Side-chain replacements in a minibinder against a bacterial DUF2513 protein

The target was a bacterial DUF2513 domain-containing protein, or possibly one domain of it. Its site combined a largely hydrophobic helical face, strands and loops bearing charged side chains, and a glycine-rich turn with an adjoining phenylalanine.

Target sequence: MTTQQTNIERFNELTAKIFAALYASFPVRLALEGTDYGMDDTQTNDKGRTRFNNPEEAKFFLATVNWLLNAGYIDFTHLAGGFPGKAVLTAKGLEVLKAMPATLSPQESLGDLLVSGVKTGAKEALQKGVTYALSAGAAFAWQRITT

Starting binder, 78 residues: PPRRRARFRAYFLLFAVLYGRANGIFRDYNLEPVFEFIADNDEIDIEDVEELLKDADFSEEERAEFIRQYKEFLARRQ

A model of the two together, with the target as the first chain:
């Protein structure tokens, strides 16, 4: 039996942290800094240069952020040269996180569930919450297309 | 520590720009601000840039072109 996370589990955990941060700060934009998402694991090479111990973690974070951008949950300010600006939830992202699903968070929004779950390390709640949020967002987008 | 976090932040921002460009995340941007960032940042040199370009999945041809343009930029700054 493996102890490693699947890619979907890794994606859900990162997404939960991103959604929680942006929900708590909405509508104030935030920089999504790698050090806040577990990417401060670096080494010094034999020339004294800072390098990622595992650049695949940085790529996975950026792939996660890019997916959330393209799927319409978050948006970024575009800075000169393509430097990543600050992020905020889109209308779709906010509406999904304001939901109060009876099976998960009957007395609080899904966004509040994620904020609390990140603070407490409630990994299963984060996995379920993100799964629900992304399902709801997909259904929302489909309804807009077919109506 | 604050120094290590500030150094990592600069390094991560440069990687994000390079990787984002390679993956189409950013559109219609000018490389000159990227070159200025590299040139003005004492903690990042051309060897760091070469390694970041590799990690960002730039092809050998794309890396060579980036470095060529950066060297031309440095020549113009004088």
């Amino acid at each position: 039996m493996t102890t490693q996370q699947t890619n979907i589990e890794r994606f859900n955990e990162l997404t939960a942290k991103i959604f929680a941060a942006l929900y708590a700060s909405f509508p104030v934009r935030l920089a999504l800094e790698g050090t806040d998402y577990g990417m401060d694991d670096t080494q010094t090479n034999d020339k004294g240069r800072t390098r990622f111990n595992n650049p695949e973690e940085a790529k996975f974070f950026l792939a996660t952020v890019n997916w959330l951008l393209n799927a319409g949950y978050i948006d970024f300010t575009h800075l000169a040269g393509g430097f990543p600006g600050k992020a905020v939830l889109t209308a779709k992202g906010l509406e999904v996180l304001k939901a109060m699903p009876a099976t998960l968070s009957p007395q609080e929004s899904l966004g509040d569930l994620l904020v609390s779950g990140v603070k407490t390390g409630a990994k299963e709640a984060l996995q379920k919450g993100v799964t629900y949020a992304l399902s709801a967002g997909a259904a929302f987008a489909w309804q807009r297309i077919t109506t | 520590p604050p120094r290590r976090r500030a150094r990592f932040r600069a390094y991560f921002l440069l990687f994000a720009v390079l990787y984002g460009r390679a993956n189409g995340i950013f559109r219609d941007y000018n490389l000159e601000p990227v070159f200025e960032f590299i040139a003005d940042n004492d903690e990042i040199d051309i060897e760091d840039v070469e390694e970041l370009l590799k990690d960002a999945d730039f092809s050998e041809e794309e890396r060579a072109e980036f470095i060529r343009q950066y060297k031309e930029f440095l020549a113009r700054r004088q």

The binder's first helix lay across the target's Phe52, Phe61 and Leu62, its second met the turn around Gly81, and its third presented acidic groups to Lys47, Arg49 and Arg51. All structures and binding outcomes were computed rather than measured. Every replacement was in the binder, and each trial was made on, and compared with, the best design so far.

Trial 1. In the p.Phe8Lys variant, the predicted interaction with the target was strengthened. In the first helix, Phe8 had rested against the target's Thr35, Thr42 and Phe52, whereas lysine only grazed Thr42 and Thr50. The binder's Glu43 gained a backbone hydrogen bond to the target's Arg49. A flexible, polar side chain may have suited this threonine-rich edge better than a ring. The replacement was kept.

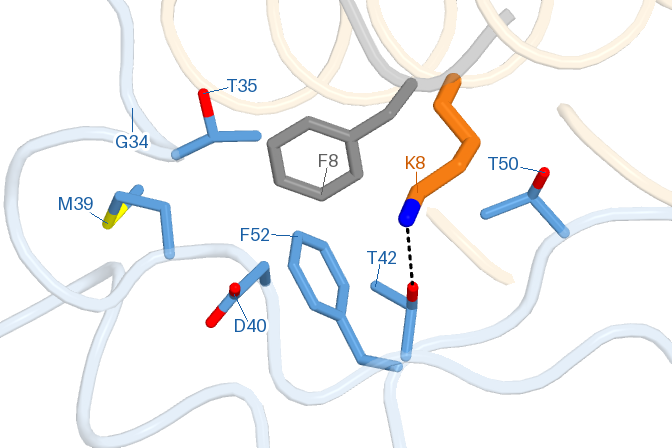
p.Phe8Lys near the target's Thr35, Thr42, Thr50 and Phe52, with the old side chain gray, the new one orange and target residues blue. These views use one predicted model apiece and draw its polar contacts as dashes; the description keeps to bonds found in a majority of the models.

Trial 2. The predicted result of p.Arg7Trp was much poorer binding. Arg7, in the first helix, had hydrogen-bonded to the backbone of the target's Gly48. Tryptophan lost that bond and merely brushed the target's Arg49 and Thr50, suggesting that its bulk was poor compensation on this polar strand. It was discarded.

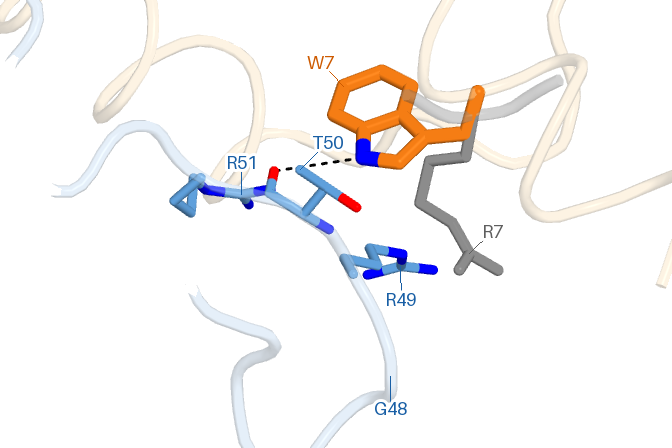
p.Arg7Trp beside the target's Gly48, Arg49 and Thr50.

Trial 3. Against the target, p.Val34Gln + p.Asp45Trp was predicted to perform far worse than the best design so far. In the second helix, Val34 had touched the target's Gly81; glutamine hydrogen-bonded to that backbone and reached Phe83. In a binder loop, tryptophan gave up the salt bridge from Asp45 to the target's Arg49 for only marginal contact. The lost charge pair was a plausible cause, although the effects were not separated. Neither replacement was kept.

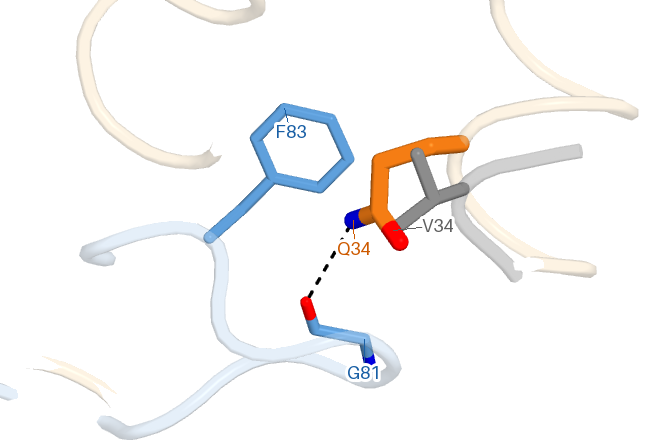
p.Val34Gln beside the target's Gly81 and Phe83.

Trial 4. With p.Phe26Gln, the modelled interaction was essentially preserved. Both versions of this loop residue lay against the target's Gly82, and glutamine added a hydrogen bond to its backbone. The polar bond may have offset the loss of the ring. Phe26 was retained.

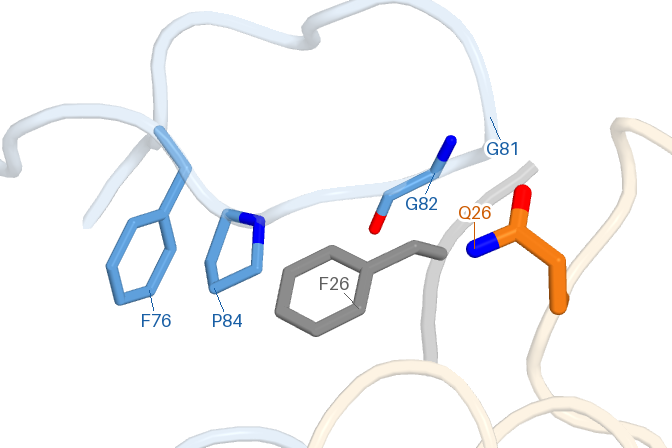
p.Phe26Gln near the target's Gly81, Gly82 and Pro84.

Trial 5. For p.Leu13Arg, the prediction was improved binding. Leu13, in the first helix, had leaned on the target's Phe83 and Pro84, while arginine formed a salt bridge with the target's Glu33. The binder's Phe15 and Asp55 also gained contacts with the target's Pro55 and Phe52, respectively. Charge pairing appeared to be worth more here than hydrophobic contact, and Arg13 was carried forward.

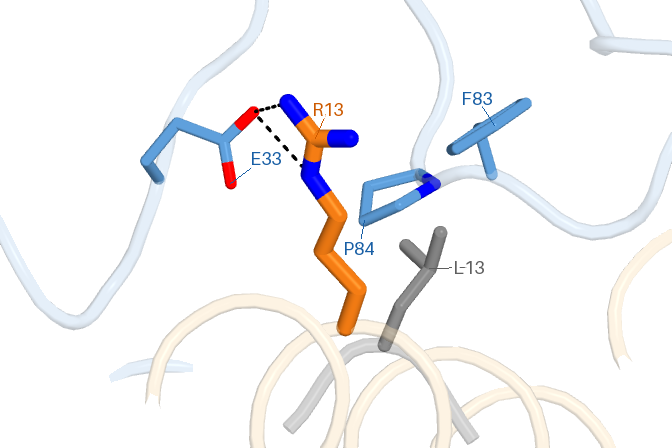
p.Leu13Arg among the target's Glu33, Phe83 and Pro84.

Trial 6. The p.Arg13Ile variant fared worse in prediction than the best design so far. Isoleucine restored contact with the target's Phe83 but lost the salt bridge to Glu33. Arginine had thus outperformed both leucine and isoleucine, supporting a preference for positive charge at this position, and it stayed.

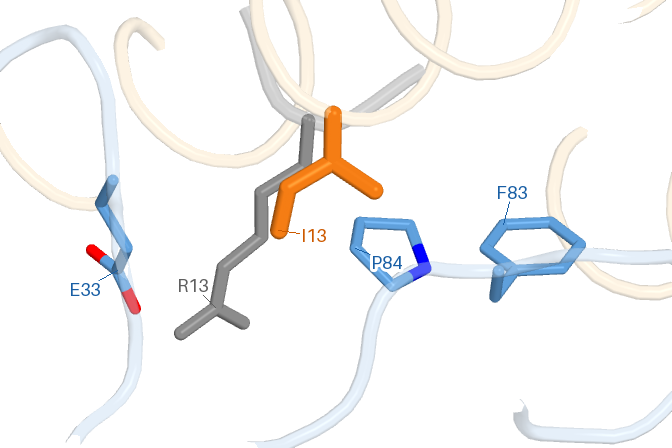
p.Arg13Ile near the target's Glu33 and Phe83.

Trial 7. In the p.Ala22Lys + p.Ile25Met variant, the computed interaction was strengthened. Position 22, in the first helix, had no persistent target contact before or after. In the following loop, Ile25 had touched the target's Leu62 and Asn66, and methionine kept only Asn66, while the binder's Phe26 gained contact with the target's Leu69. The loop may have settled more favorably, but neither replacement could be credited alone. Both were kept.

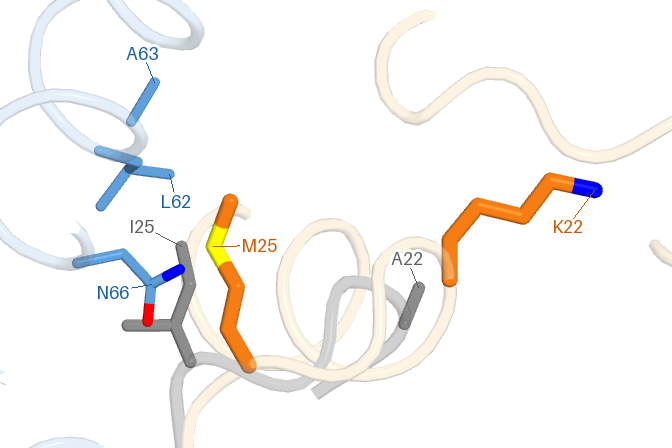
p.Ala22Lys + p.Ile25Met, with the target's Leu62, Ala63 and Asn66.

Trial 8. With p.Tyr29Ile + p.Asn30Thr, predicted binding was about unchanged. Tyr29 had made no lasting contact, and isoleucine only skimmed the target's His78. Threonine lost the faint contact of Asn30 with the target's Gly81. These loop positions seemed peripheral, and the pair was not adopted.

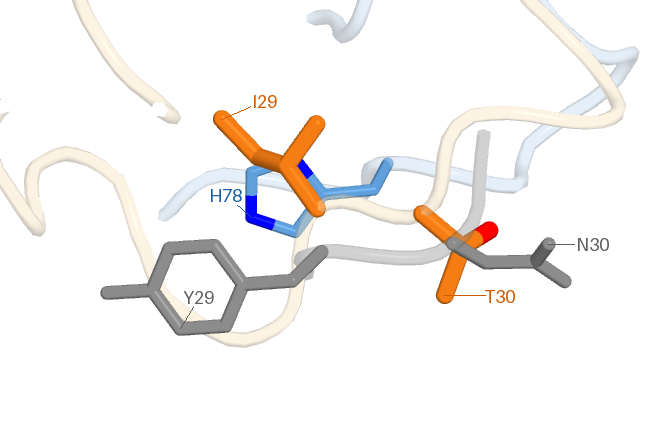
p.Tyr29Ile + p.Asn30Thr near the target's His78, with the old binder laid onto the new pose.

Trial 9. Against the target, p.Asp45Gln was expected to perform worse than the best design so far. Glutamine still lay against the target's Arg49, but a neutral hydrogen bond replaced the salt bridge. Together with trial 3, this suggested that the negative charge itself mattered. Asp45 was retained.

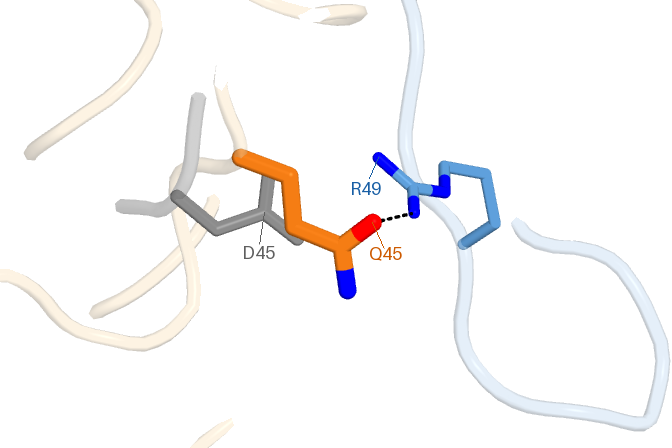
p.Asp45Gln beside the target's Arg49.

Trial 10. In the p.Asp28Leu + p.Asp48Glu variant, the predicted interaction was weakened. Loop residue Asp28 had hydrogen-bonded to the backbone of the target's Gly81; leucine, whose side chain cannot form such bonds, rested against Gly82. In the third helix, Asp48 had formed salt bridges with the target's Arg49 and Arg51. The longer glutamate lost these, touching Arg49 and bonding to the Thr50 backbone instead. Either loss could have been responsible, and both aspartates stayed.

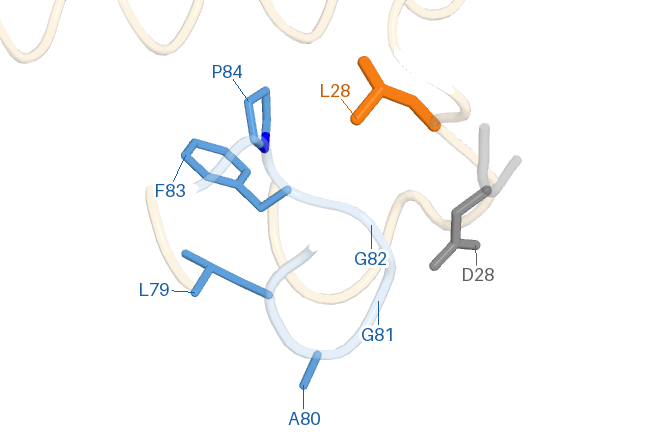
p.Asp28Leu beside the target's Gly81 and Gly82.

Trial 11. The computed result of p.Pro33Gly + p.Asp57Gly was little change in binding. In the second helix, Pro33 had contacted the target's Ala80 and Gly81, whereas glycine scarcely reached Gly81. Loop residue 57 lost its salt bridge to the target's Lys59. Both interactions appeared dispensable, so charge pairs probably differed in value. The pair was not adopted.

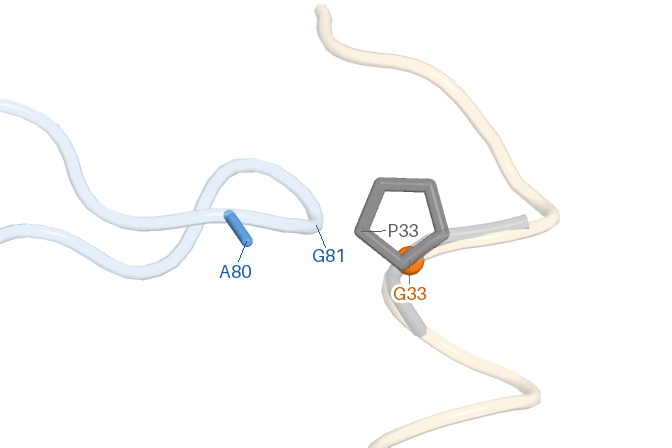
p.Pro33Gly beside the target's Ala80 and Gly81.

Trial 12. The p.Arg7Lys + p.Tyr11Met variant was modelled as performing worse than the best design so far. Position 7 by now made only light contact near the target's Gly48, as did lysine. One helical turn along, Tyr11 had covered the target's Thr50, Arg51 and Phe52, but methionine only grazed Thr50. Loss of the broad aromatic face was the likelier cause, though it was not tested alone. Both replacements were discarded.

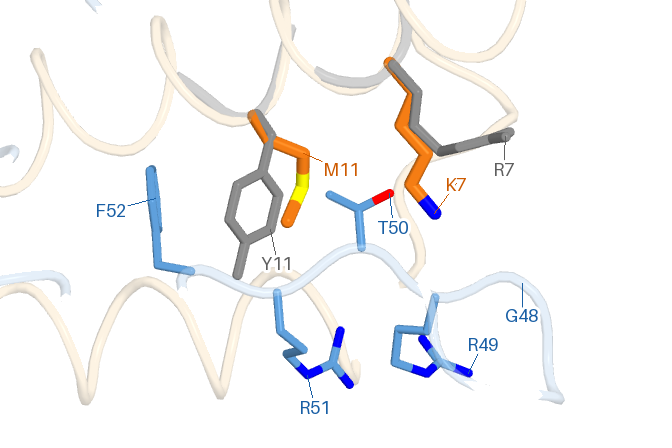
p.Arg7Lys + p.Tyr11Met along the target's Gly48, Thr50, Arg51 and Phe52.

Trial 13. With p.Ala16Ile + p.Phe26Tyr, the predicted interaction was greatly weakened. In the first helix, Ala16 had touched the target's Leu62; isoleucine also reached Phe61, while the binder's Phe15 lost Leu62. Tyrosine left the target's Val65 and Leu69, where Phe26 had sat, for slight contact with His78. Crowding at position 16 or a hydroxyl unsuited to that hydrophobic patch could explain this, although position 26 had tolerated polar glutamine in an earlier design. Neither replacement was kept.

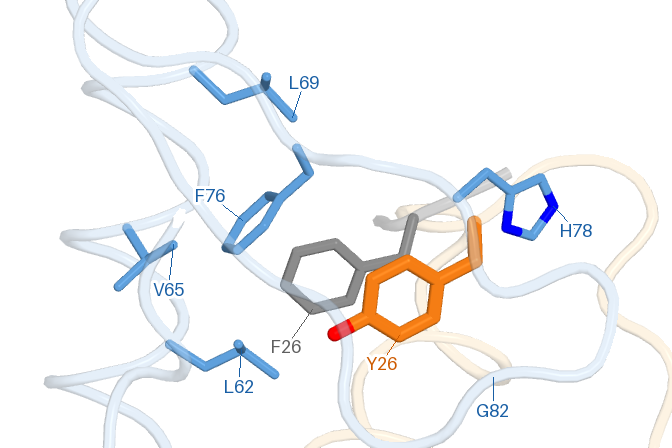
p.Phe26Tyr near the target's Val65, Leu69 and His78.

Trial 14. For p.Glu51Met + p.Asp55Glu, the prediction was poorer binding. Both third-helix positions kept their partners on the target: Arg51 for position 51, and Phe52, Pro55 and, through a backbone hydrogen bond, Lys59 for position 55. These contacts did not explain the decline, although removing an acid beside an arginine may have contributed. The pair was discarded.

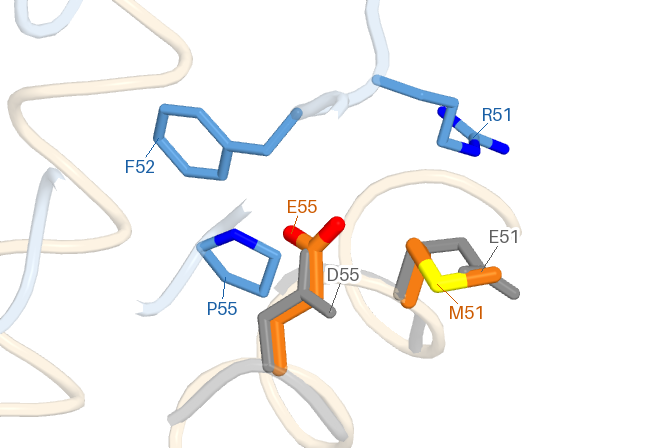
p.Glu51Met + p.Asp55Glu near the target's Arg51, Phe52 and Pro55.

Trial 15. Against the target, p.Asp55Asn + p.Asp57Glu was predicted to perform on par with the best design so far. Asparagine, similar in size to aspartate, kept the contacts with the target's Phe52, Pro55 and Lys59, and glutamate maintained the salt bridge to Lys59. Position 55 therefore seemed not to need a charge. The pair was not adopted.

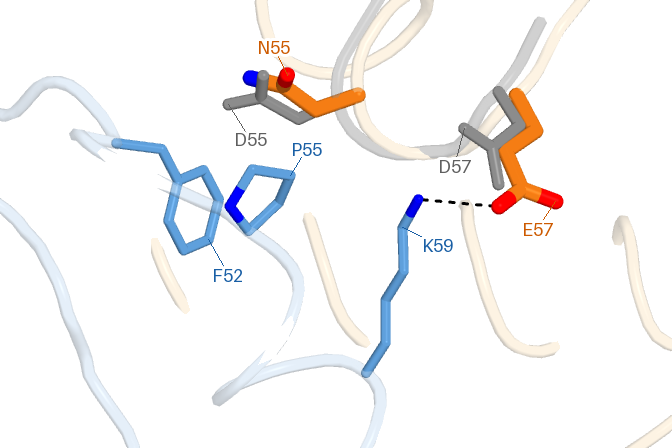
p.Asp55Asn + p.Asp57Glu near the target's Phe52, Pro55 and Lys59.

Trial 16. In the p.Tyr29Ile variant, the computed interaction was largely preserved. Isoleucine brushed the target's Gly81 and Gly82, where tyrosine had made no stable contact, in keeping with the tolerance seen in trial 8. The binder's Phe26 lost the target's Leu69 and gained Pro84, suggesting that the Leu69 contact was not essential. Tyr29 was retained.

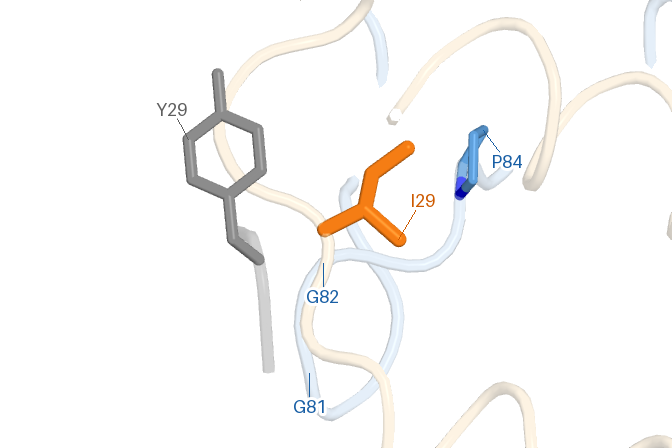
p.Tyr29Ile near the target's Gly81, Gly82 and Pro84.

Trial 17. The predicted result of p.Leu14Arg was far poorer binding. Leu14, in the first helix, had made only slight contact with the target's Phe83. The variant could not be placed reliably on the target, so its contacts were unknown. Leucine may have supported the binder's own fold, which a charged side chain could disrupt. The replacement was discarded.

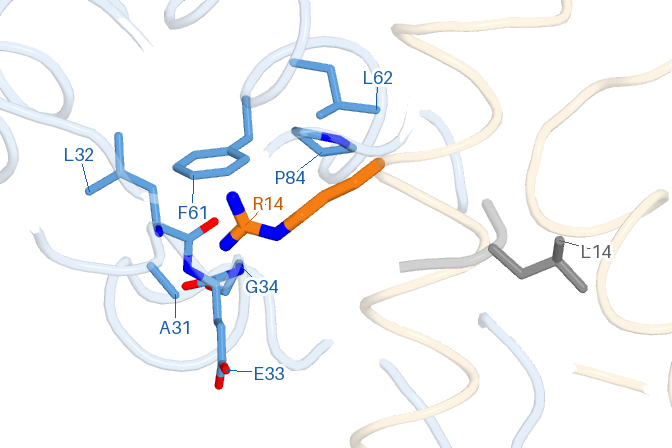
p.Leu14Arg laid onto the earlier design's pose, with the target's Glu33, Phe61, Leu62 and Pro84.

The best design overall came from trial 7 and carried p.Phe8Lys + p.Leu13Arg + p.Ala22Lys + p.Ile25Met. It was predicted to bind far better than the starting design, with a confidently modelled interface.

Final sequence: PPRRRARKRAYFRLFAVLYGRKNGMFRDYNLEPVFEFIADNDEIDIEDVEELLKDADFSEEERAEFIRQYKEFLARRQ

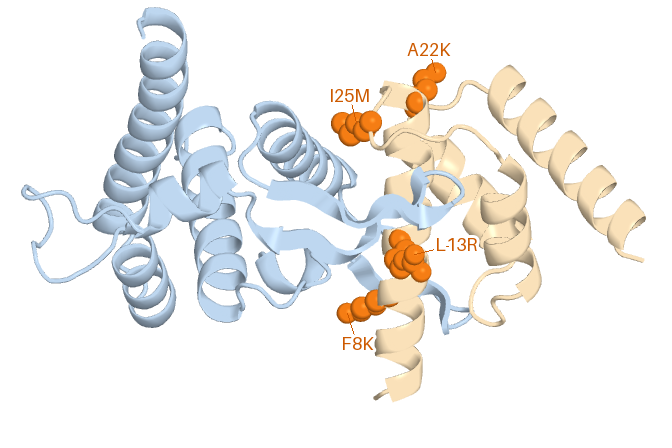
The whole final complex, with the target pale blue, the binder pale orange and side chains that differ from the start as orange spheres.

For this target, the predictions favored an aromatic and hydrophobic center with polar edges. The binder's Tyr11, Phe12, Phe15, Ala16 and Tyr19 covered the target's surface around Phe52, Lys59, Phe61 and Leu62, while its Val17, Val34 and Phe37 met the target's Phe83; of these, only positions 11, 16 and 34 were varied, each in a pair. At the edges, the models favored Asp45 and probably Asp48 facing the target's Arg49 and Arg51, and possibly a hydrogen-bonding residue at 28 facing its Gly81. They also favored lysine at 8, Lys22 with Met25, and arginine at 13, although its salt bridge to the target's Glu33 was not among the final model's steady contacts. Binder positions 29, 30, 33 and 57 appeared tolerant. The predictions argued against tryptophan at 7, arginine at 14, aliphatic residues at 13, loss of the acid at 45, and the combination of Ile16 with Tyr26.